Side-chain requirements of a minibinder against an NADH:ubiquinone oxidoreductase subunit

A phenylalanine on a short helix, followed by a proline, two leucines and a tyrosine, marks the site studied here. The target is a Desulfovibrionaceae protein containing the NADH:ubiquinone oxidoreductase 30 kDa subunit domain, and the binder has 66 residues. All structures and binding effects are computed; none is measured.

Target sequence: MFANEQAVSVDTLIPECQKRFDEGLRLVGVSVVELKKDDAFDLLYHFDKDLELSHLRLTVPRLEPVPSISGVYFPALLYENEIKDQFGVNFQNILIDFGCTLYLEPEVVKSPFCTFTYVKKEKGKEEA

Starting binder: QILKIFIHEKEDYYVEFTVYEDDDGKLWATLRYTTKKQPNGISIPIEINKKETARKMLDEIKKYFN

That phenylalanine, target Phe74, is initially met by binder Leu31 and Tyr33 on the third strand and by Tyr64 and Phe65 on the helix. The binder's fourth strand runs along target Tyr79, while its helix covers target Phe98 and Leu102. Every substitution is in the binder, and each variant is compared with its parent, the best design so far.

With aspartate in place of Ile42 and valine in place of Tyr64, predicted affinity decreases. Position 42, on the fourth strand, only grazes the target in either form. Tyr64 reaches target Phe74, Leu95 and Ile96, whereas the shorter valine retains only Ile96, so lost hydrophobic cover is a plausible cause.

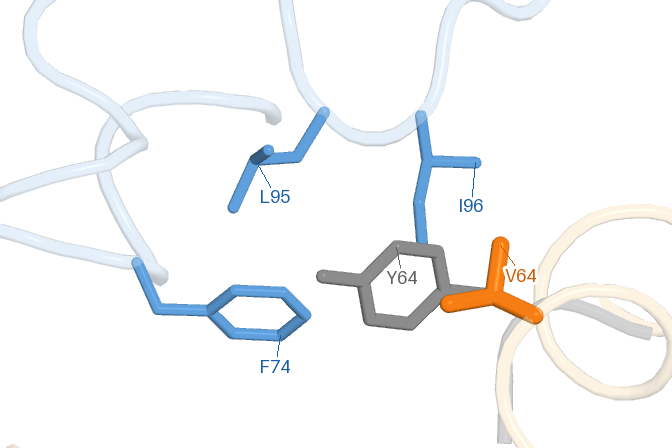
Valine in place of Tyr64 near target Phe74, Leu95 and Ile96, with the old side chain gray, the new one orange and target residues blue. Dashes in these pictures mark polar contacts in a single prediction; a bond that most other predictions lack is treated as absent in the text.

Alanine in place of both Leu31 and Ser43 compromises modelled affinity. Ala31 stays near target Phe74 and Leu78 and meets Pro75, but loses Leu77. Ala43 gives up target Pro75 and scarcely reaches Tyr79. New contacts elsewhere apparently fail to compensate for the smaller side chains.

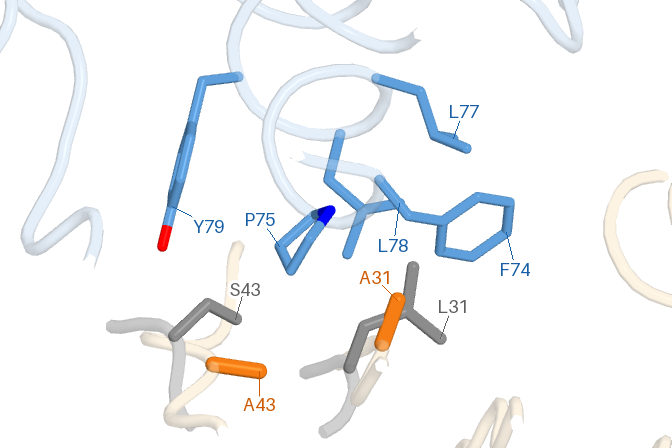
Alanine in place of Leu31 and Ser43, with target Phe74, Pro75, Leu77, Leu78 and Tyr79.

A variant with glycine in place of Leu31 and Lys56, and tyrosine in place of Phe65, is predicted to underperform the parent by a wide margin. No reliable complex emerges. The glycines remove side chains that lay against the target's Phe74 helix and Thr101, and may also destabilize the binder's strand and helix.

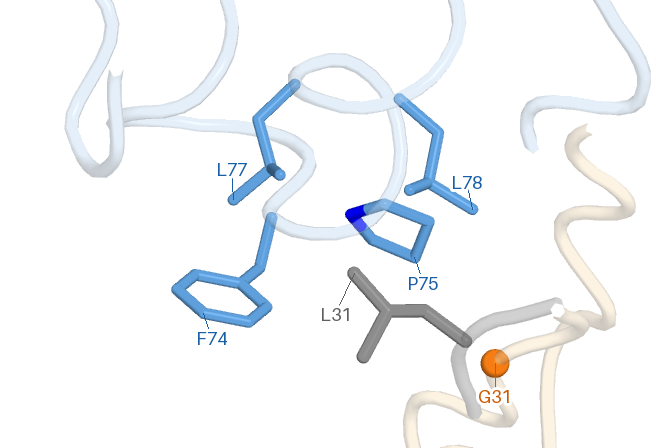
Glycine in place of Leu31, laid onto the parent's pose, with target Phe74, Pro75, Leu77 and Leu78.

Alanine in place of Ile44, with arginine in place of Lys56, improves predicted affinity. Ala44 gives up target Val28 but keeps the backbone hydrogen bond to Tyr79 and now rests against that residue, perhaps because a small side chain lets the strand settle closer. Arg56 only brushes target Thr101 and Pro106, while binder Asn49 gains a hydrogen bond to the backbone of target Tyr103. Both substitutions are carried forward.

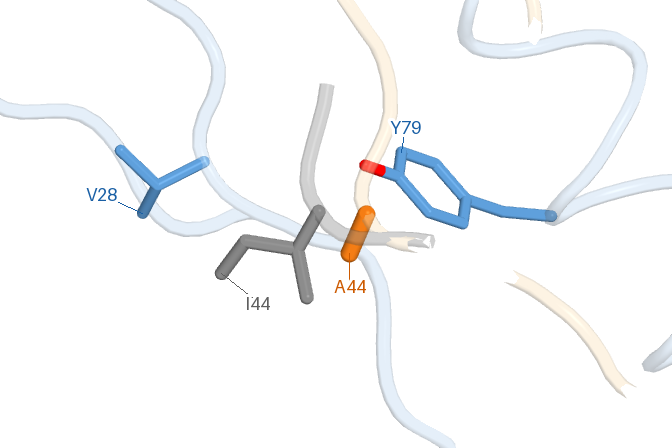
Alanine in place of Ile44, with target Val28 and Tyr79.

With threonine in place of Gln38, leucine in place of Ile46 and tyrosine in place of Arg56, expected affinity falls sharply. In its loop, Thr38 loses glutamine's hydrogen bond to the backbone of target Leu25. Leu46 keeps target Glu82 but loses Leu78, and binder Asn49 loses its hydrogen bonds to target Leu102 and Tyr103. These losses seem to outweigh Tyr56's packing against target Phe98 and Thr101.

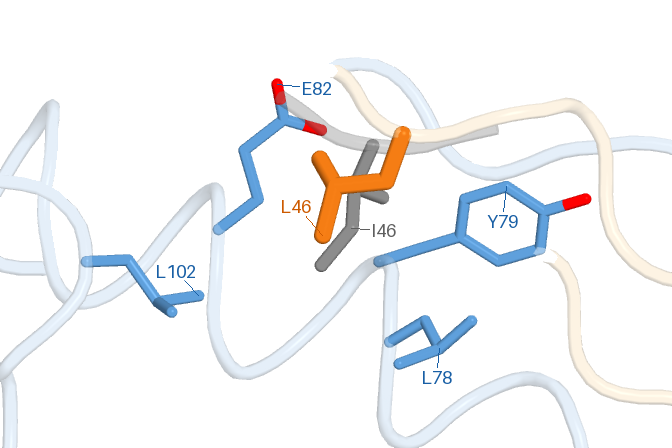
Leucine in place of Ile46, with target Leu78, Tyr79, Glu82 and Leu102.

Tryptophan in place of Leu31, leucine in place of Glu47 and glutamate in place of Arg56 leave modelled affinity severely compromised. The binder cannot be placed with confidence. Tryptophan may be too bulky for the space leucine fills among target Phe74, Pro75, Leu77 and Leu78, though the changes beside target Tyr103 and Thr101 could also contribute.

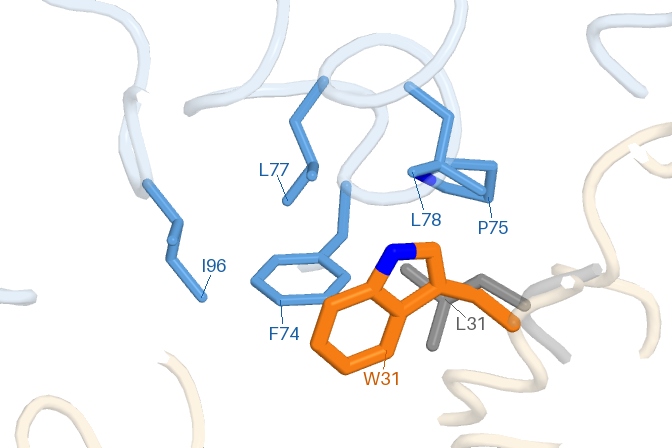
Tryptophan in place of Leu31, with target Phe74, Pro75, Leu77, Leu78 and Ile96.

The variant with valine in place of Gln38 and serine in place of Ile46 is predicted to fall far short of the parent. Its placement is also uncertain. Valine's side chain cannot hydrogen-bond to the backbone of target Leu25, and serine offers little of the nonpolar surface that isoleucine presents to target Leu78.

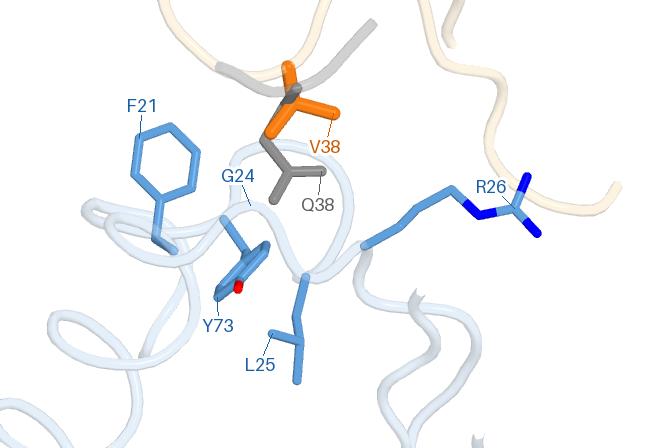
Valine in place of Gln38, with target Phe21, Gly24, Leu25, Arg26 and Tyr73.

Aspartate in place of Ser43, with tyrosine in place of Phe65, greatly weakens computed affinity. Tyr65 still meets target Phe74, but Asp43 leaves target Tyr79, and binder Ala44 loses its backbone hydrogen bond to it. Aspartate, charged and poorly suited to strands, may disturb this edge, although a cost from the tyrosine hydroxyl cannot be excluded.

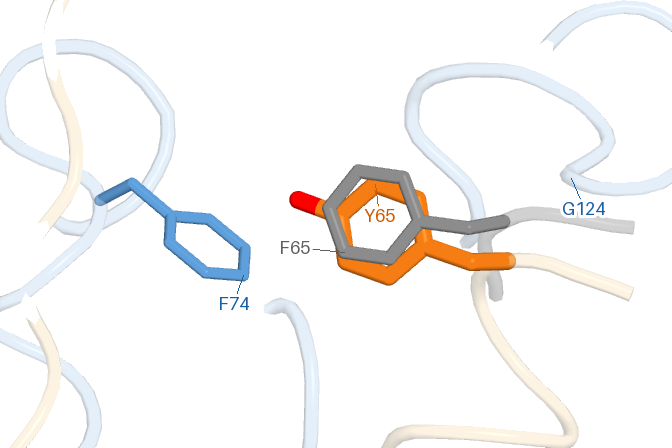
Tyrosine in place of Phe65, with target Phe74 and Gly124.

With isoleucine in place of Tyr33 and tyrosine in place of Ala44, predicted affinity drops steeply. No dependable pose is found. The ring that covered target Phe74 and Pro75 is gone, and a large ring probably crowds the spot where alanine sat against target Tyr79.

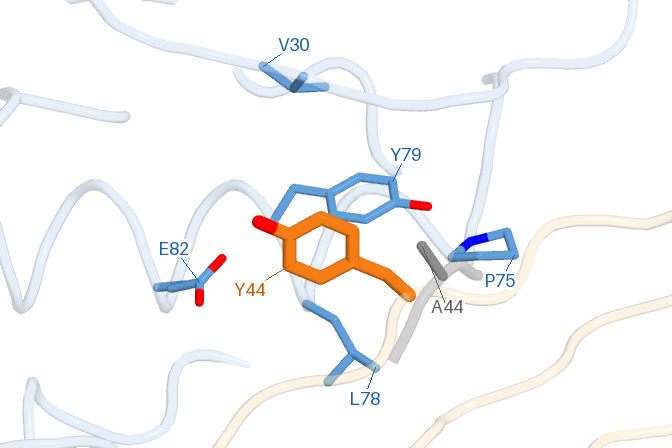
Tyrosine in place of Ala44, laid onto the parent's pose, with target Val30, Pro75, Leu78, Tyr79 and Glu82.

Glutamine in place of Asn40 and threonine in place of Pro45 bring a large improvement in modelled affinity. The longer Gln40 reaches from its loop to lie against target Arg26. Thr45 merely grazes target Tyr79, but removing proline restores a backbone NH and may regularize the fourth strand. The pose shifts: binder Val15 gains target Phe74, and Gln38 engages target Phe21 and Gly24, while backbone hydrogen bonds to target Tyr79 and Leu102 disappear. The pair is carried forward, with its separate contributions unresolved.

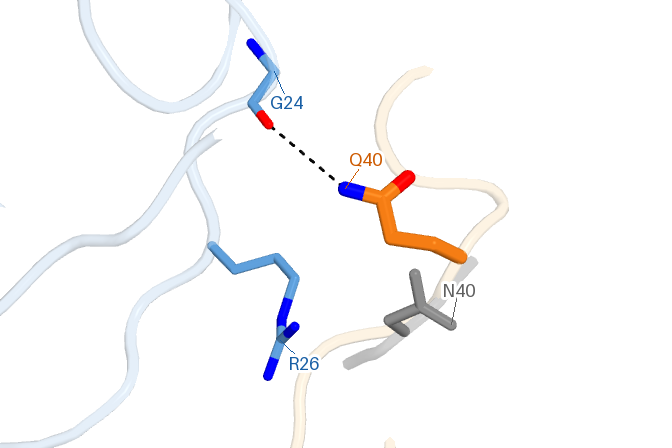
Glutamine in place of Asn40, with target Gly24 and Arg26.

A variant with valine in place of Leu27, histidine in place of Gln38 and methionine in place of Arg55 is predicted to outperform its parent. His38 keeps the hydrogen bond to the backbone of target Phe21 and trades the one to Leu25 for packing, consistent with a flat ring that can also donate a hydrogen bond. Binder Phe17 gains target Leu78. Positions 27 and 55 make no lasting target contact but could act through the fold. All three are carried forward.

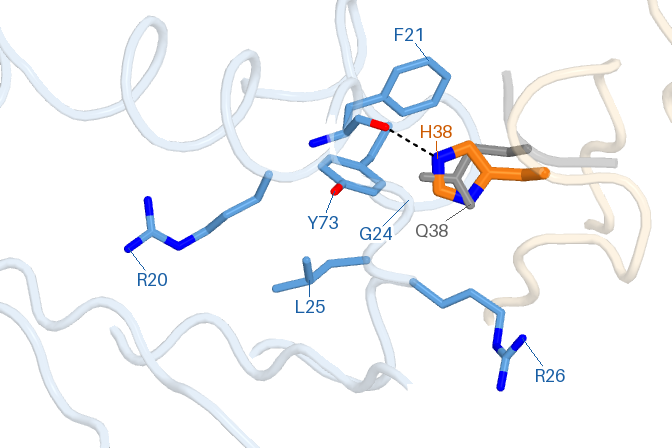
Histidine in place of Gln38, with target Phe21, Gly24, Leu25 and neighboring residues.

Lysine in place of Tyr33 and Asn49, with glycine in place of Ala54, leaves expected affinity about as it is. Lys33 loses target Phe21 but keeps Phe74 and Pro75, presumably through its aliphatic stem. Lys49 exchanges target Tyr103 for a salt bridge with Glu105, and position 54 stays off the interface. The parent is retained.

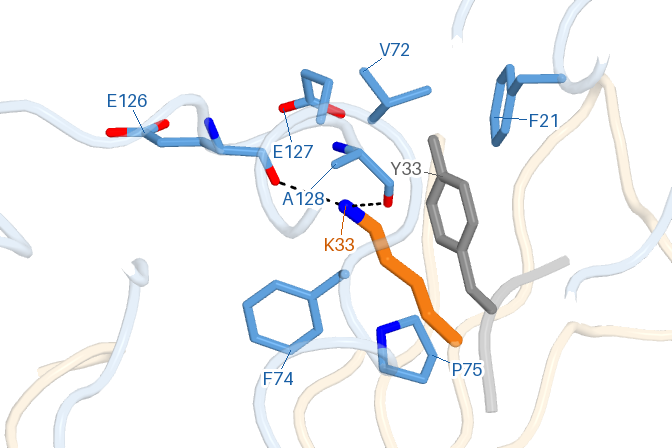
Lysine in place of Tyr33, with target Phe21, Val72, Phe74, Pro75 and residues 126 to 128.

With alanine in place of Glu60 and Ile61, and valine in place of Tyr64, predicted affinity decreases greatly. Ala60 still meets target Phe98, but Ala61 loses it and hardly reaches Ile96, and Val64 again loses target Phe74. New contacts with target Phe116 and Tyr118 seem a poor exchange for the helix's bulky face.

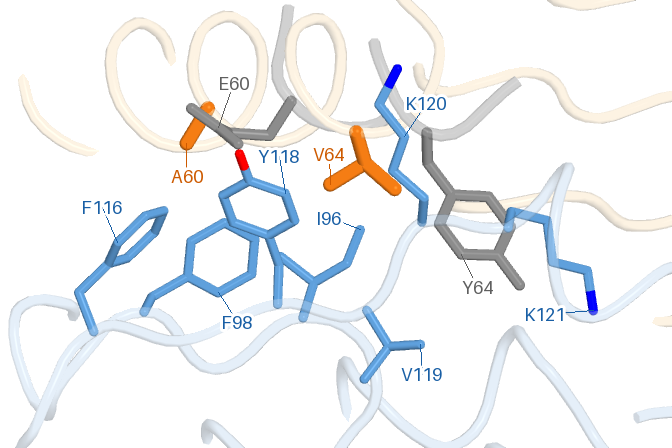
Valine in place of Tyr64 and alanine in place of Glu60, with target Ile96, Phe98, Phe116 and Tyr118.

Lysine in place of Tyr33, with arginine in place of Glu47, badly compromises computed affinity. The pose shifts, Lys33 loses steady contact with the target, and position 47 loses its backbone hydrogen bond to target Tyr103. Because Lys33 was tolerated earlier, suspicion falls on the charge reversal at 47 or on the combination.

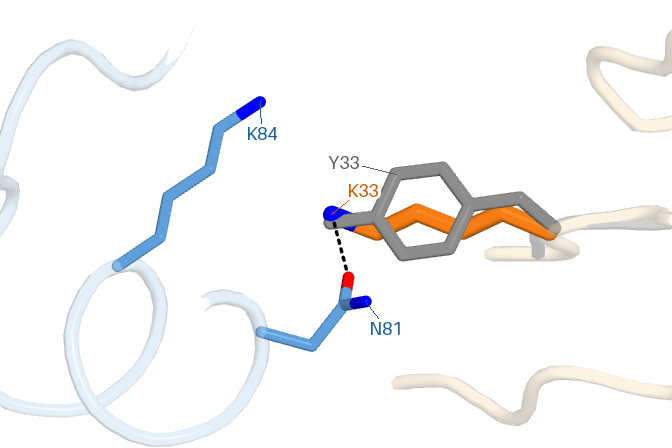
Lysine in place of Tyr33, with the parent laid onto the new pose, near target Asn81 and Lys84.

The variant with phenylalanine in place of Leu31 and valine in place of Ala44 is predicted to underperform heavily. Both residues keep their partners on the target's Phe74 helix, yet binder Val15, Lys37 and Ile46 lose target Phe74, Phe21 and Tyr79, respectively. The added bulk may hold the sheet away from the target.

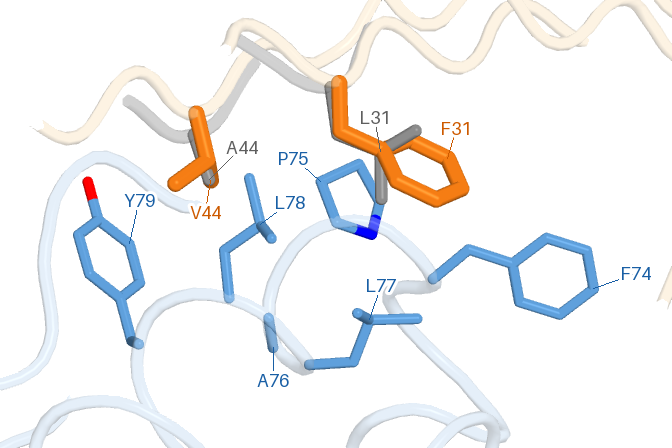
Phenylalanine in place of Leu31 and valine in place of Ala44, with target Phe74 through Tyr79.

Lysine in place of just Tyr33 and Asn49 leaves modelled affinity essentially unchanged, so the earlier glycine at 54 apparently mattered little. Lys33 again retains target Phe74 and Pro75. Lys49 now lies against target Tyr103, suggesting that the Glu105 salt bridge is dispensable.

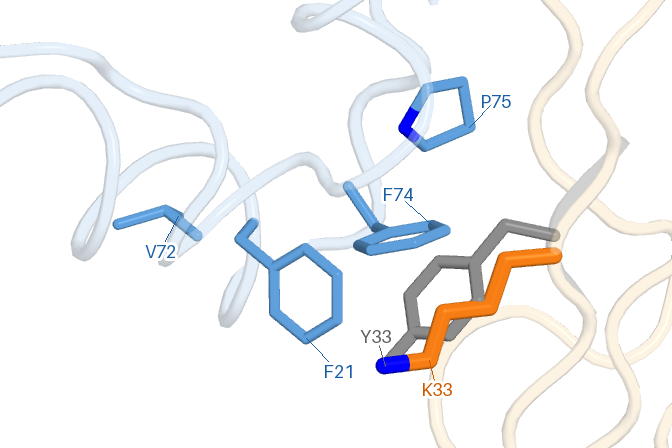
Lysine in place of Tyr33, with target Phe21, Val72, Phe74 and Pro75.

With alanine in place of Val15 and Ile42, and serine in place of Gly41, predicted affinity declines. Ile42 by now nestles among target Phe21, Arg26, Leu27, Tyr73 and Pro75, of which alanine reaches only Pro75. Ala15 loses target Phe74, while position 41 still just grazes Arg26. Lost nonpolar packing is the likely cost.

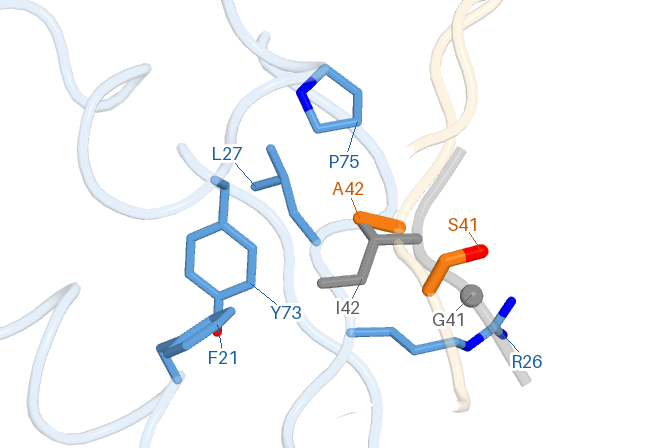
Alanine in place of Ile42 and serine in place of Gly41, with target Phe21, Arg26, Leu27, Tyr73 and Pro75.

Glutamine in place of Leu31, lysine in place of Tyr33 and arginine in place of Glu60 strongly compromise expected affinity. Gln31 loses target Leu77 and brings an amide into hydrophobic surroundings, where shedding water is probably costly. Lys33 keeps only target Phe74. Arg60 retains target Phe98 and adds Tyr118, though its reversed charge may share responsibility.

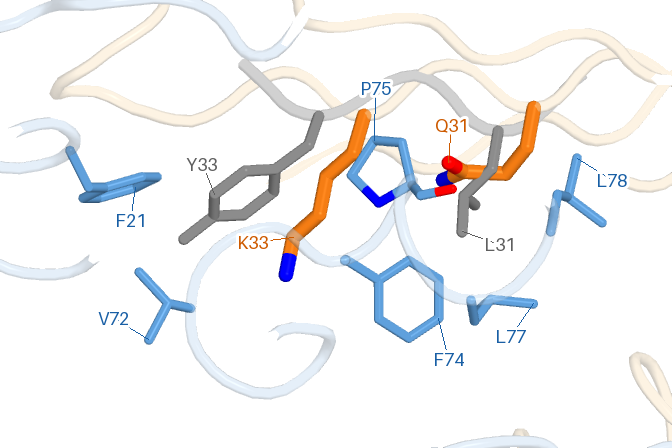
Glutamine in place of Leu31 and lysine in place of Tyr33, with target Phe21, Val72, Phe74, Pro75, Leu77 and Leu78.

A variant with phenylalanine in place of Tyr14 and glutamine in place of Ile42 is predicted to trail the parent by far. Position 14 has no steady target contact. Gln42 hydrogen-bonds to the backbone of target Leu27 but loses Phe21, and binder Val15, Phe17 and Lys37 also lose contacts. The new bond seems not to replace isoleucine's hydrophobic fit.

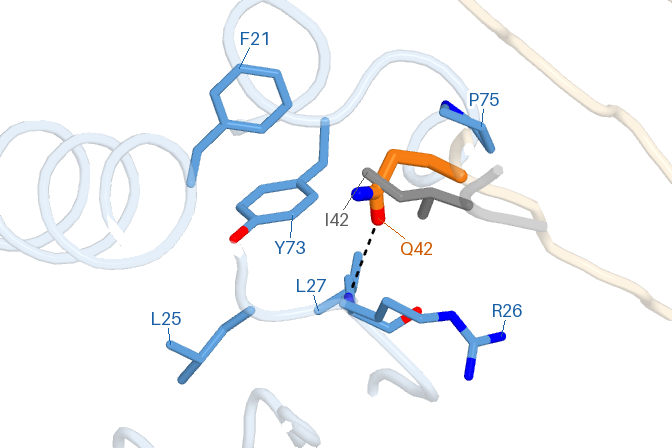
Glutamine in place of Ile42, with target Phe21, Leu25, Arg26, Leu27, Tyr73 and Pro75.

The best design overall therefore carries Val27, His38, Gln40, Ala44, Thr45, Met55 and Arg56. It is predicted to bind far better than the starting binder, through a confidently modelled interface.

Final binder: QILKIFIHEKEDYYVEFTVYEDDDGKVWATLRYTTKKHPQGISATIEINKKETAMRMLDEIKKYFN

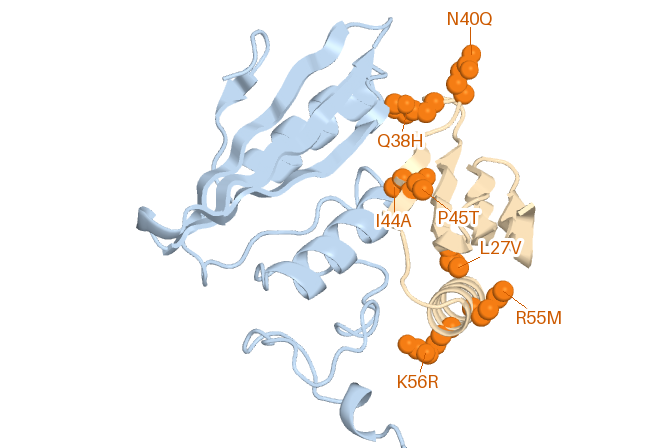
The final complex, with the target pale blue, the binder pale orange and side chains that differ from the start as orange spheres.

The predictions favor closely fitted hydrophobic cover of the target's Phe74 helix, with the caveat that substitutions were always tested in groups. Binder position 31 favors leucine, since every variant with a smaller, larger or polar residue there fares worse. Position 44 favors a small residue such as alanine, and position 46 an isoleucine against target Leu78. Val15, Tyr33, Tyr64 and Phe65 surround target Phe74, while Ile61 covers target Ile96 and Phe98. Position 33 can accept lysine, at least alongside Lys49.

Toward target Phe21 and Arg26, the predictions favor isoleucine at binder position 42, a hydrogen-bond donor such as histidine at 38, and glutamine at 40 paired with threonine at 45. Toward target Tyr103, they favor keeping binder Glu47 and its backbone hydrogen bond. They disfavor extra bulk at binder positions 31 and 44, polar groups at 31 and 42, aspartate at 43, and trimming the helix side chains at 61 and 64.